User: My target is a single domain-containing protein from hard ticks (Ixodidae). Where does my 93-residue minibinder sit on it?

Target: MWLLSRLLFTATMVLTEWHAVNGYVSIAKVSLQNGECDFNGTKVAPGHPLSLEVPCEMWTCSTHDGQTGDLSIEGCGTVRAGAGCRKVKGTGVYPGCCENLICD

Starting binder: GPHQNGLPFPPDDWKFRVQFPHLGVSPENIAEMKKMARDQMFEQFVEQARARAGLTGEPTPEEMAALRKEFDAFYAEHQDVFDQAIEKFAKNA

The predicted pose of the binder on its target:
């Protein structure tokens, strides 16, 4: 009974995580410097998305006029560790740095 | 002190963060994702506008109606930016 419940619970948690894609999108109006989005001292050129490790995000610059840009930011979803699992920080730039689950 | 007529919206440096549940992110769900995004943006718009005006407590129905009207105009003005961000996110999912 215990082994069967653990296997079923672990399989359910893994299937839910692997079949679910979540995350966040942030959208901000930012200044342009020489045609590039300038956010927190970092430049992002239109057409050249910037993938970051810290924060674990991807930034995309769009320009609508000559004075401001639109910065969209894509980030990791929330992972919730159930029984028998723990959260592990990923490596590299987004999305590789997003947390993953390691289950016993 | 002087009275401020109307609530502030949006600041020159507007920013919104929209979260999506795991069940809804796909190209087939873009319309629902945009609705969810718009609803979350409105909640953040209300919170930011009321905080800038120094207002606390629960919003009145009149206050919410005025904020909805202001948000709808703001959203329409920037809708192409918001739609493109959501569509891109759904495509990359």
């Amino acid at each position: 009974m215990w082994l069967l419940s653990r296997l079923l619970f672990t399989a359910t948690m893994v299937l839910t995580e692997w079949h679910a894609v979540n995350g966040y999108v942030s959208i901000a109006k930012v200044s342009l410097q020489n045609g590039e989005c300038d956010f927190n001292g970092t430049k992002v050129a239109p057409g050249h998305p910037l993938s970051l490790e810290v924060p674990c995000e991807m930034w995309t610059c769009s320009t609508h006029d000559g004075q401001t840009g639109d910065l969209s930011i894509e980030g990791c979803g929330t992972v919730r560790a159930g029984a028998g699992c723990r959260k592990v920080k990923g490596t590299g730039v987004y999305p590789g740095c997003c947390e993953n689950l390691i289950c016993d | 002190g002087p009275h401020q007529n109307g609530l502030p919206f949006p600041p020159d440096d507007w920013k919104f963060r929209v979260q999506f549940p795991h069940l809804g992110v796909s190209p087939e769900n873009i319309a629902e994702m945009k609705k969810m995004a718009r609803d979350q943006m409105f909640e953040q718009f209300v919170e930011q506008a009321r905080a800038r005006a120094g207002l606390t407590g629960e919003p009145t129905p009149e206050e919410m109606a005025a904020l909805r009207k202001e948000f709808d105009a703001f959203y329409a003005e920037h809708q192409d930016v918001f739609d493109q961000a959501i569509e891109k996110f759904a495509k990359n999912a």

Model: A binder strand pairs with the target strand spanning N22 to K29, while a binder helix covers target V25, I27, T60 and E74. All structures and outcomes here are computed predictions, untested by experiment.

User: Binder A93, in a loop, has no stable target contact. How does A to M at position 93 alter the interaction?

Model: The predicted interaction is essentially unaltered. Methionine only grazes target N22, and binder N92 gains a hydrogen bond to target E74, apparently adding little. The start remains the baseline, our best design so far.

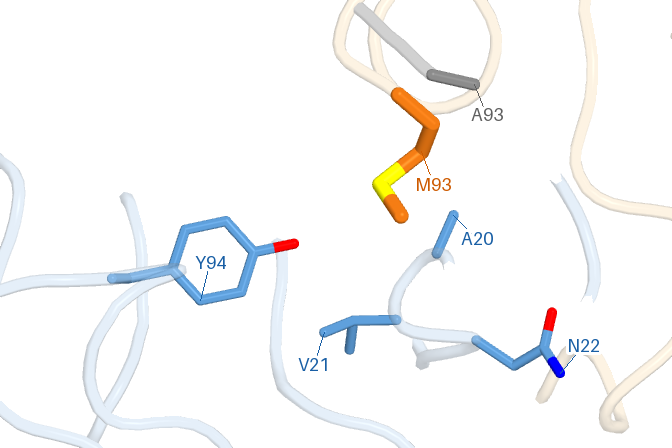
A to M at position 93 near target N22 and Y94, with the old side chain gray, the new orange and target residues blue. Here and below, any dashes link polar atoms that lie close in one sampled model; some don't hold up in repeat predictions, and the text doesn't count them.

User: Binder helix residue N92 brushes target M58 and E74. Would N to K at position 92 make a stronger or weaker candidate?

Model: Neither; it seems equivalent in the predictions. Lysine forms a salt bridge with target E74, perhaps offset by the cost of shedding water.

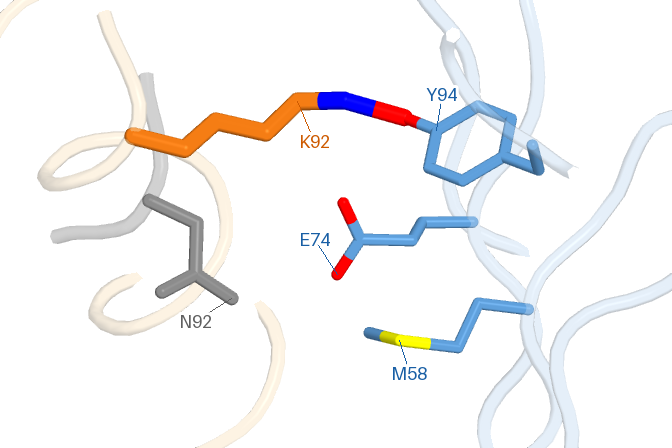
N to K at position 92, with target M58, E74 and Y94.

User: Binder strand residue F20 bonds to target G23 through the backbone and rests against V25. Would I regret ordering F to L at position 20?

Model: No, predicted binding improves, making this the baseline. Leucine keeps the backbone hydrogen bond but loses the V25 packing, while binder N92 bonds to target E74. A smaller hydrophobic side chain may let the strand and helix settle better.

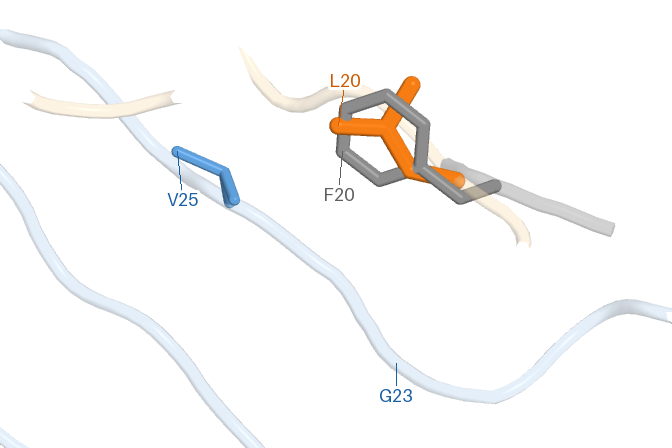
F to L at position 20, overlaid beside target G23 and V25.

User: Binder P21, on the strand, lightly contacts target V21 and N22. Does P to M at position 21 enhance affinity over the baseline?

Model: No, predicted affinity is greatly diminished. The binder cannot be placed reliably, suggesting that proline's rigid ring helps shape this end of the strand.

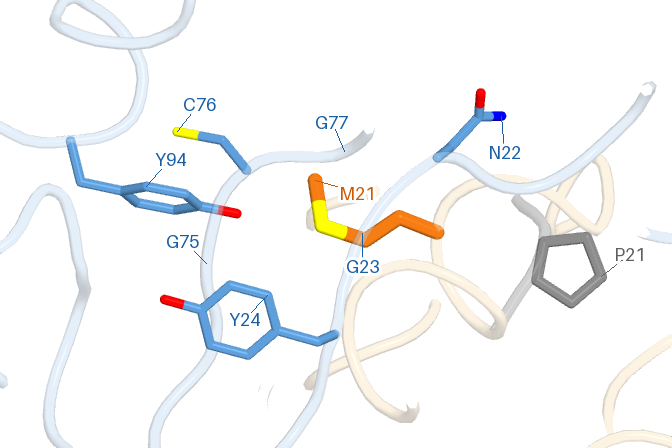
P to M at position 21, overlaid beside target N22, G23 and Y24.

User: Binder strand residue V18 meets target V25 through both backbone bonding and packing. Say we engineer V to W at position 18: gain, loss or no real change?

Model: No real change is predicted. The binder adopts a different pose, with tryptophan still against target V25 but its backbone bonded to G23. The bulk seems to be accommodated by rearrangement.

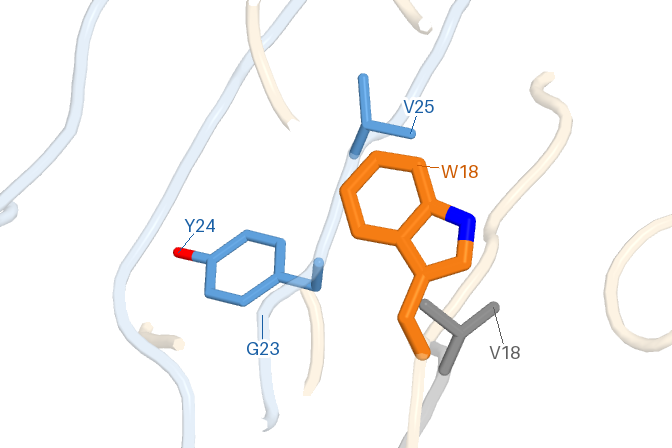
V to W at position 18, overlaid beside target G23, Y24 and V25.

User: Back to binder P21, which skims target V21 and N22. How does P to S at position 21 stack up against the baseline?

Model: Behind it in predicted binding. Serine keeps those faint contacts and adds one with target A20. Both replacements here fare worse, which points to proline's backbone constraint.

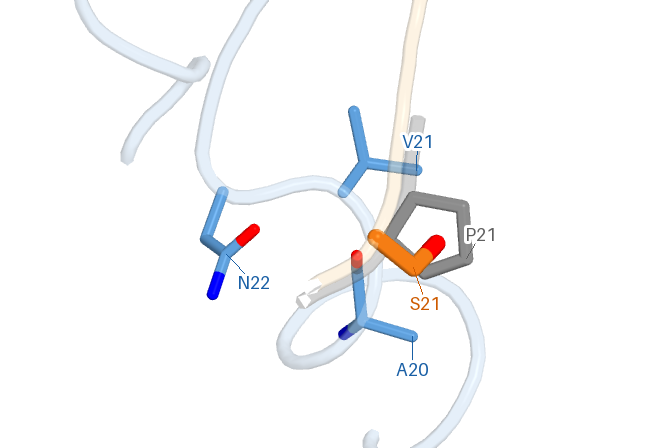
P to S at position 21, with target A20, V21 and N22.

User: Binder helix residue K88 lies against target M58 and T60. How does K to R at position 88 alter the interaction?

Model: The modelled interaction is enhanced, and this becomes the baseline. Arginine retains that packing and adds hydrogen bonds to target T60 and S72. Its broad, multi-donor tip probably suits the two hydroxyl groups.

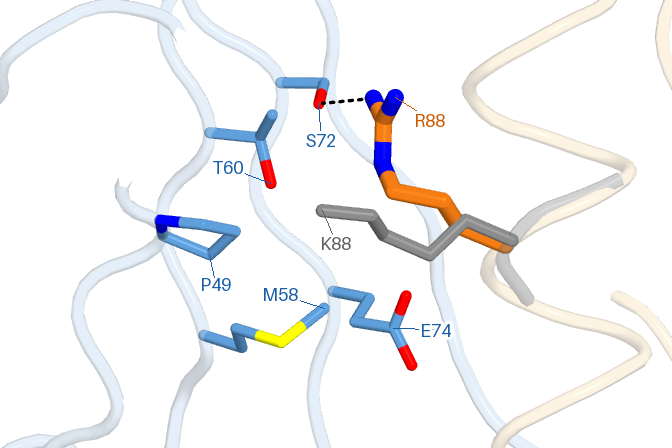
K to R at position 88, with target M58, T60 and S72.

User: Binder V18 pairs with and leans on target V25. Is V to D at position 18 stronger or weaker?

Model: Much weaker, the predictions suggest. No dependable bound arrangement emerges. Aspartate favors strands poorly and would probably put a charge against hydrophobic V25.

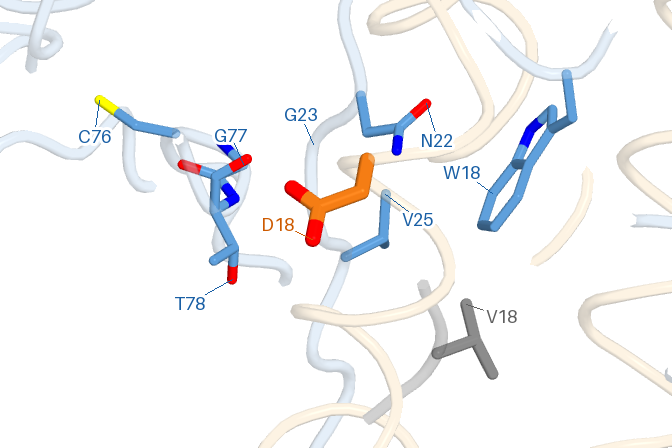
V to D at position 18, overlaid beside target G23 and V25.

User: Binder E43, in the first helix, makes no lasting target contact. Would I regret E to R at position 43?

Model: Not really; expected binding is about unchanged. Arginine finds no regular partner either, which likely explains why reversing the charge matters little.

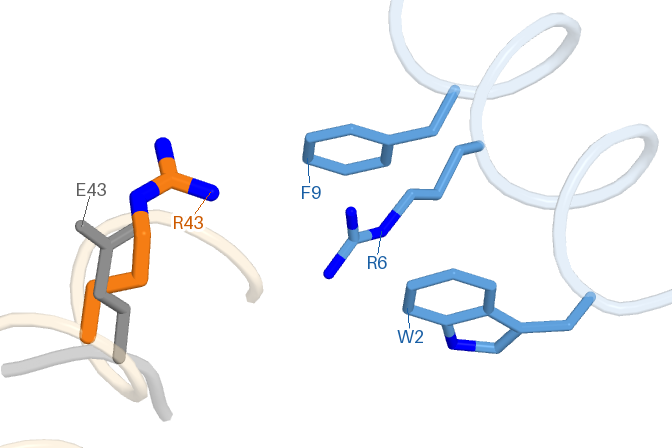
E to R at position 43, with target W2, R6 and F9.

User: Binder loop residue W14 contacts target I27, A28, K29 and D70, with a backbone bond to K29. Does W to F at position 14 enhance affinity?

Model: No, computed affinity is comparable. Phenylalanine keeps only glancing contacts with target I27, A28 and K29. The contacts don't explain why that loss is tolerated.

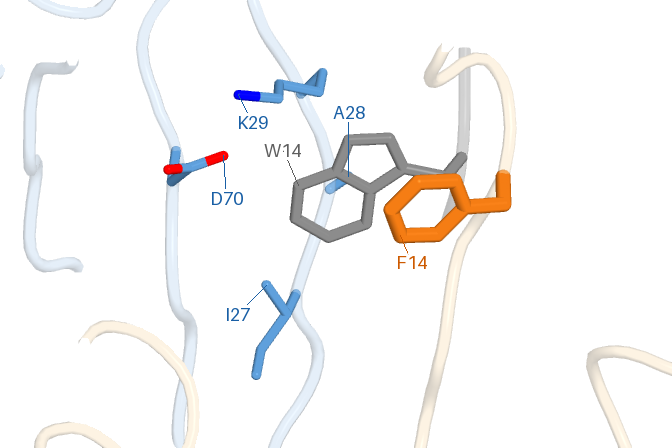
W to F at position 14, with target I27, A28, K29 and D70.

User: Binder helix residue F89 covers target G23 and V25. With F to R at position 89, is there a gain, a loss or no real change?

Model: A large predicted loss. Arginine contacts G23 but not V25, and the pose shifts. Binder H22 loses its hold on target V21 and N22, though binder R17 gains a hydrogen bond to target S26. A charged group probably suits this nonpolar patch poorly.

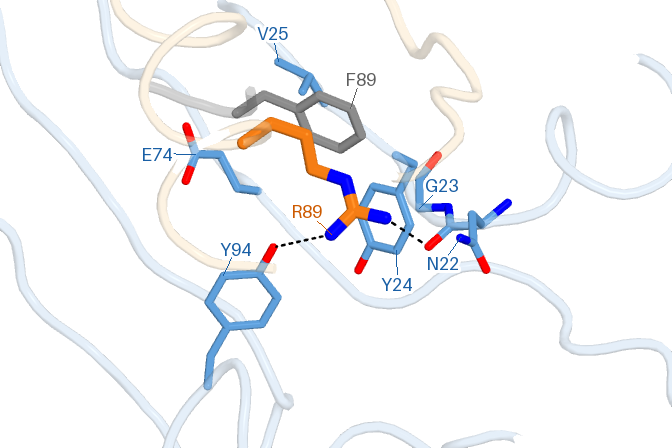
F to R at position 89, with target G23, V25 and E74.

User: Returning to binder E43, with no consistent target partner, how does E to W at position 43 compare with the baseline?

Model: Roughly level in modelled binding. Even tryptophan makes no stable contact, so this position seems to lie outside the interface.

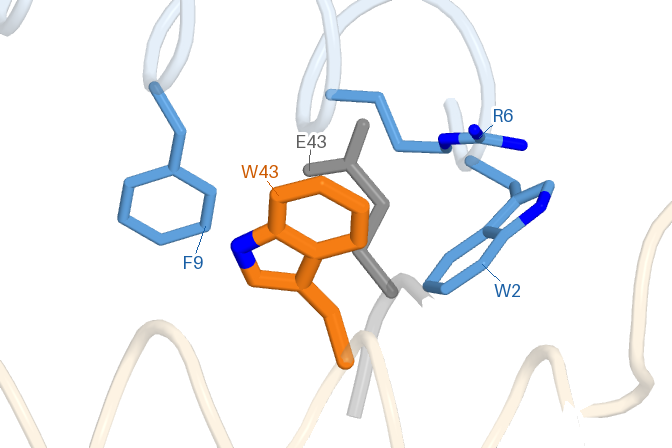
E to W at position 43, with target W2, R6 and F9.

User: Binder strand residue F16 shares a backbone hydrogen bond with target I27. What does F to E at position 16 do to the interaction?

Model: The predicted interaction is sharply diminished, and the binder's placement becomes uncertain. Trading an aromatic ring for a charge may undermine the packing that positions this strand.

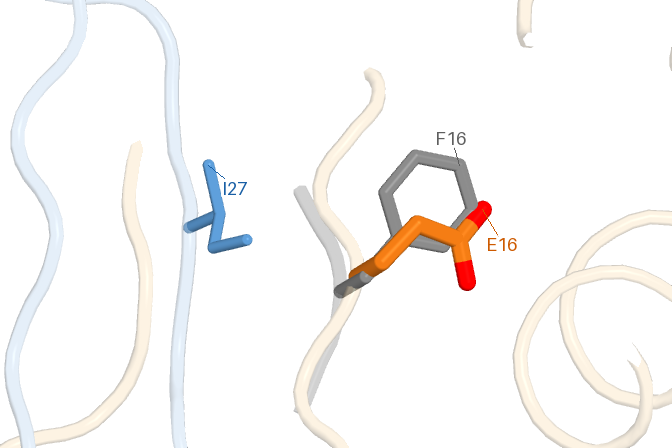
F to E at position 16, overlaid beside target I27.

User: Binder F16 pairs with target I27, while binder R88 contacts target M58 and bonds to T60 and S72. Is F to A at position 16 plus R to I at position 88 stronger or weaker?

Model: Far weaker, by prediction. Alanine keeps the backbone bond, but isoleucine retains only the M58 contact. Packing also disappears between binder W14 and target A28, and between binder A85 and target I27, although binder F89 gains a backbone hydrogen bond to target E74. Losing either the ring or arginine's bonds could contribute; this candidate cannot separate them.

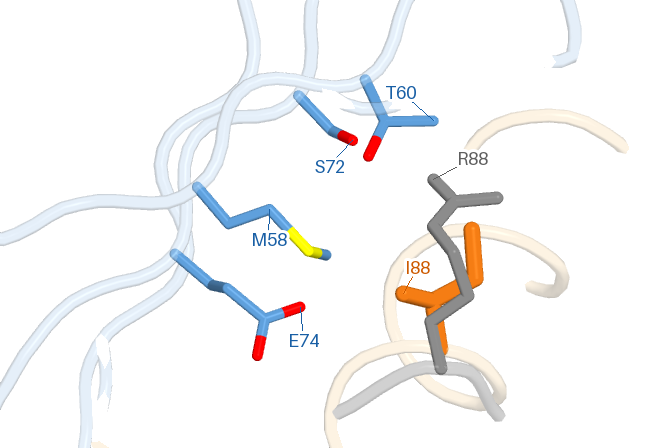
R to I at position 88, with target M58, T60 and S72.

User: On the binder strand, F16 bonds to target I27 and Q19 grazes target G23 and Y24. Would I regret F to Y at position 16 with Q to R at position 19?

Model: Not really; predicted binding is much the same. Tyrosine preserves the backbone bond and arginine lies against target Y24. The pose shifts: binder D12 forms a salt bridge with target K29 and binder R17 bonds to target S26, but binder H22 loses its bond to target V21 and its packing on N22. These changes may cancel.

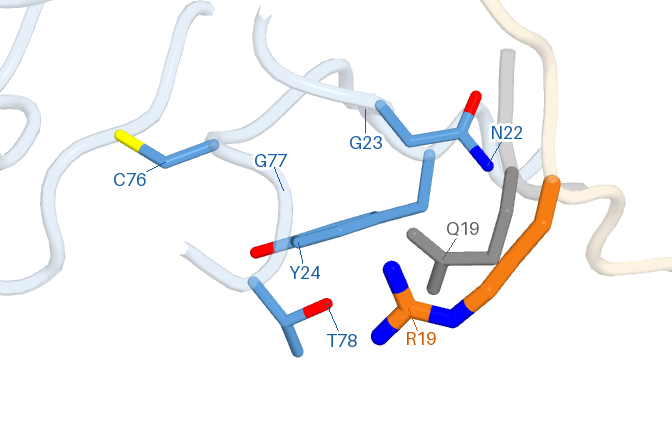
Q to R at position 19, with target N22, G23 and Y24.

User: Binder loop residue L7 rests on target F39. Does L to E at position 7 enhance affinity?

Model: No, expected affinity is comparable. Glutamate has no persistent target contact, suggesting that the F39 contact is dispensable.

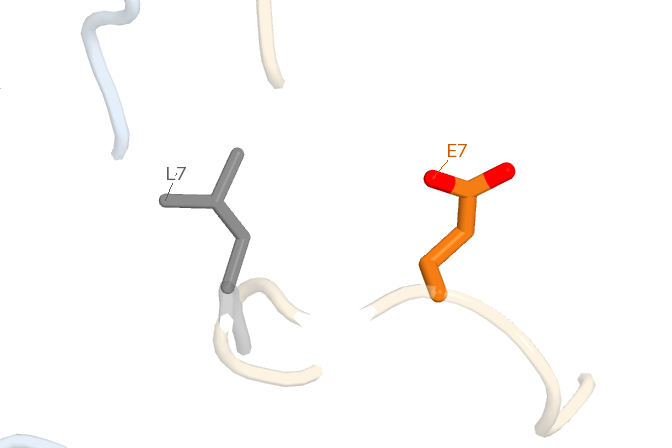
L to E at position 7, overlaid, with no target residue close enough to draw.

User: Binder loop residue H3 sits against target Y24, while binder helix residue H78 has no regular target contact. Say we combine H to F at position 3 and H to N at position 78: gain, loss or neither?

Model: A predicted gain, and both replacements enter the baseline. Phenylalanine makes no lasting contact and asparagine just brushes target K29. Binder D80 gains a hydrogen bond to target H64, and binder R17 trades packing for a hydrogen bond at target S26. The benefit may be indirect, and neither replacement can be credited alone.

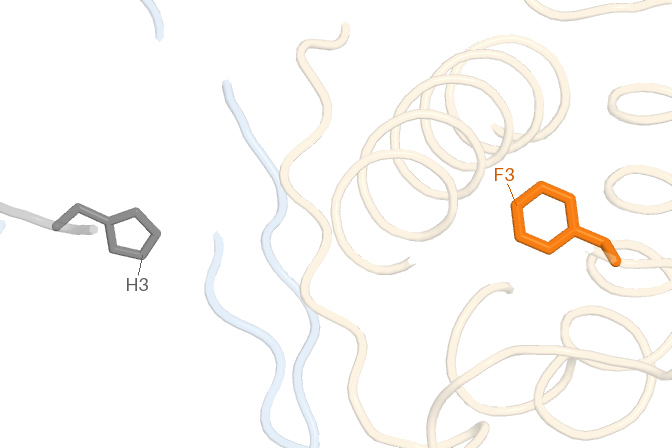
H to F at position 3, overlaid, with no target residue close enough to draw.

User: Binder N92 now packs against and hydrogen-bonds to target E74. How does N to S at position 92 stack up?

Model: Roughly level with the baseline in computed binding, so asparagine stays. Serine keeps the hydrogen bond without the packing, which seems sufficient.

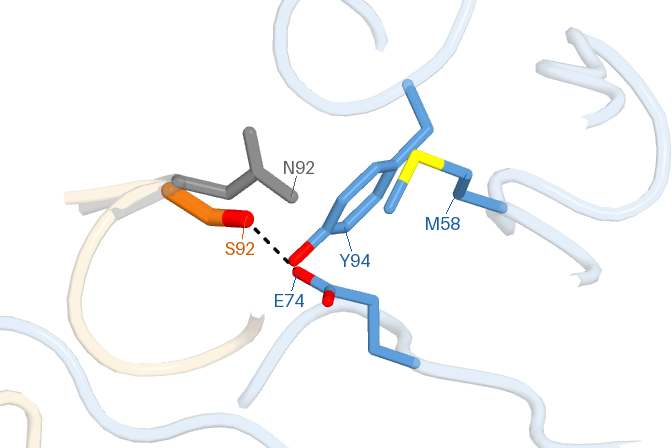
N to S at position 92, with target M58, E74 and Y94.

User: Which candidate is best overall?

Model: The one combining H to F at position 3, F to L at position 20, H to N at position 78 and K to R at position 88. Its predicted binding is far better than the start's, and its interface is modelled confidently.

Its sequence: GPFQNGLPFPPDDWKFRVQLPHLGVSPENIAEMKKMARDQMFEQFVEQARARAGLTGEPTPEEMAALRKEFDAFYAENQDVFDQAIERFAKNA

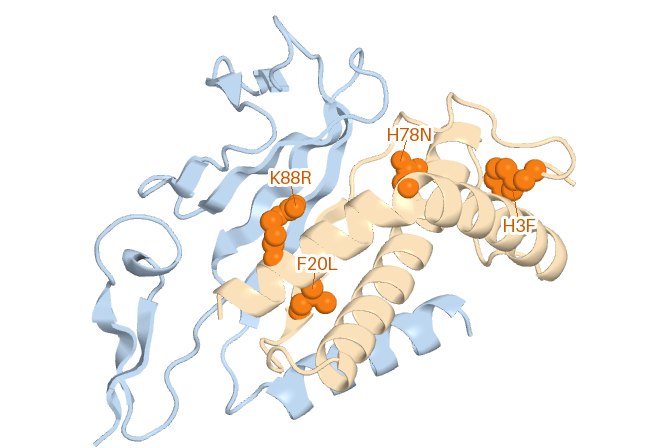
The whole final complex, with the target pale blue, the binder pale orange and side chains that differ from the start as orange spheres.

User: What does this target want from a binder?

Model: The predictions favor a strand whose positions 16, 18 and 20 bond through the backbone to target I27, V25 and G23. They suggest an aromatic ring at 16, a hydrophobic side chain at 18, leucine over phenylalanine at 20, and proline at 21, next to where binder H22 meets target V21 and N22.

On the binder helix, they favor nonpolar F82, A85, I86 and F89 over target I27 and V25, and arginine at 88 for target T60 and S72. Binder D80 and N92 add polar contacts with target H64 and E74. Binder positions 7, 14, 43, 92 and 93 tolerate the replacements tried, without clear benefit.

The predictions argue against acidic residues at binder positions 16 and 18, replacing proline at 21, arginine at 89, and combining alanine at 16 with isoleucine at 88.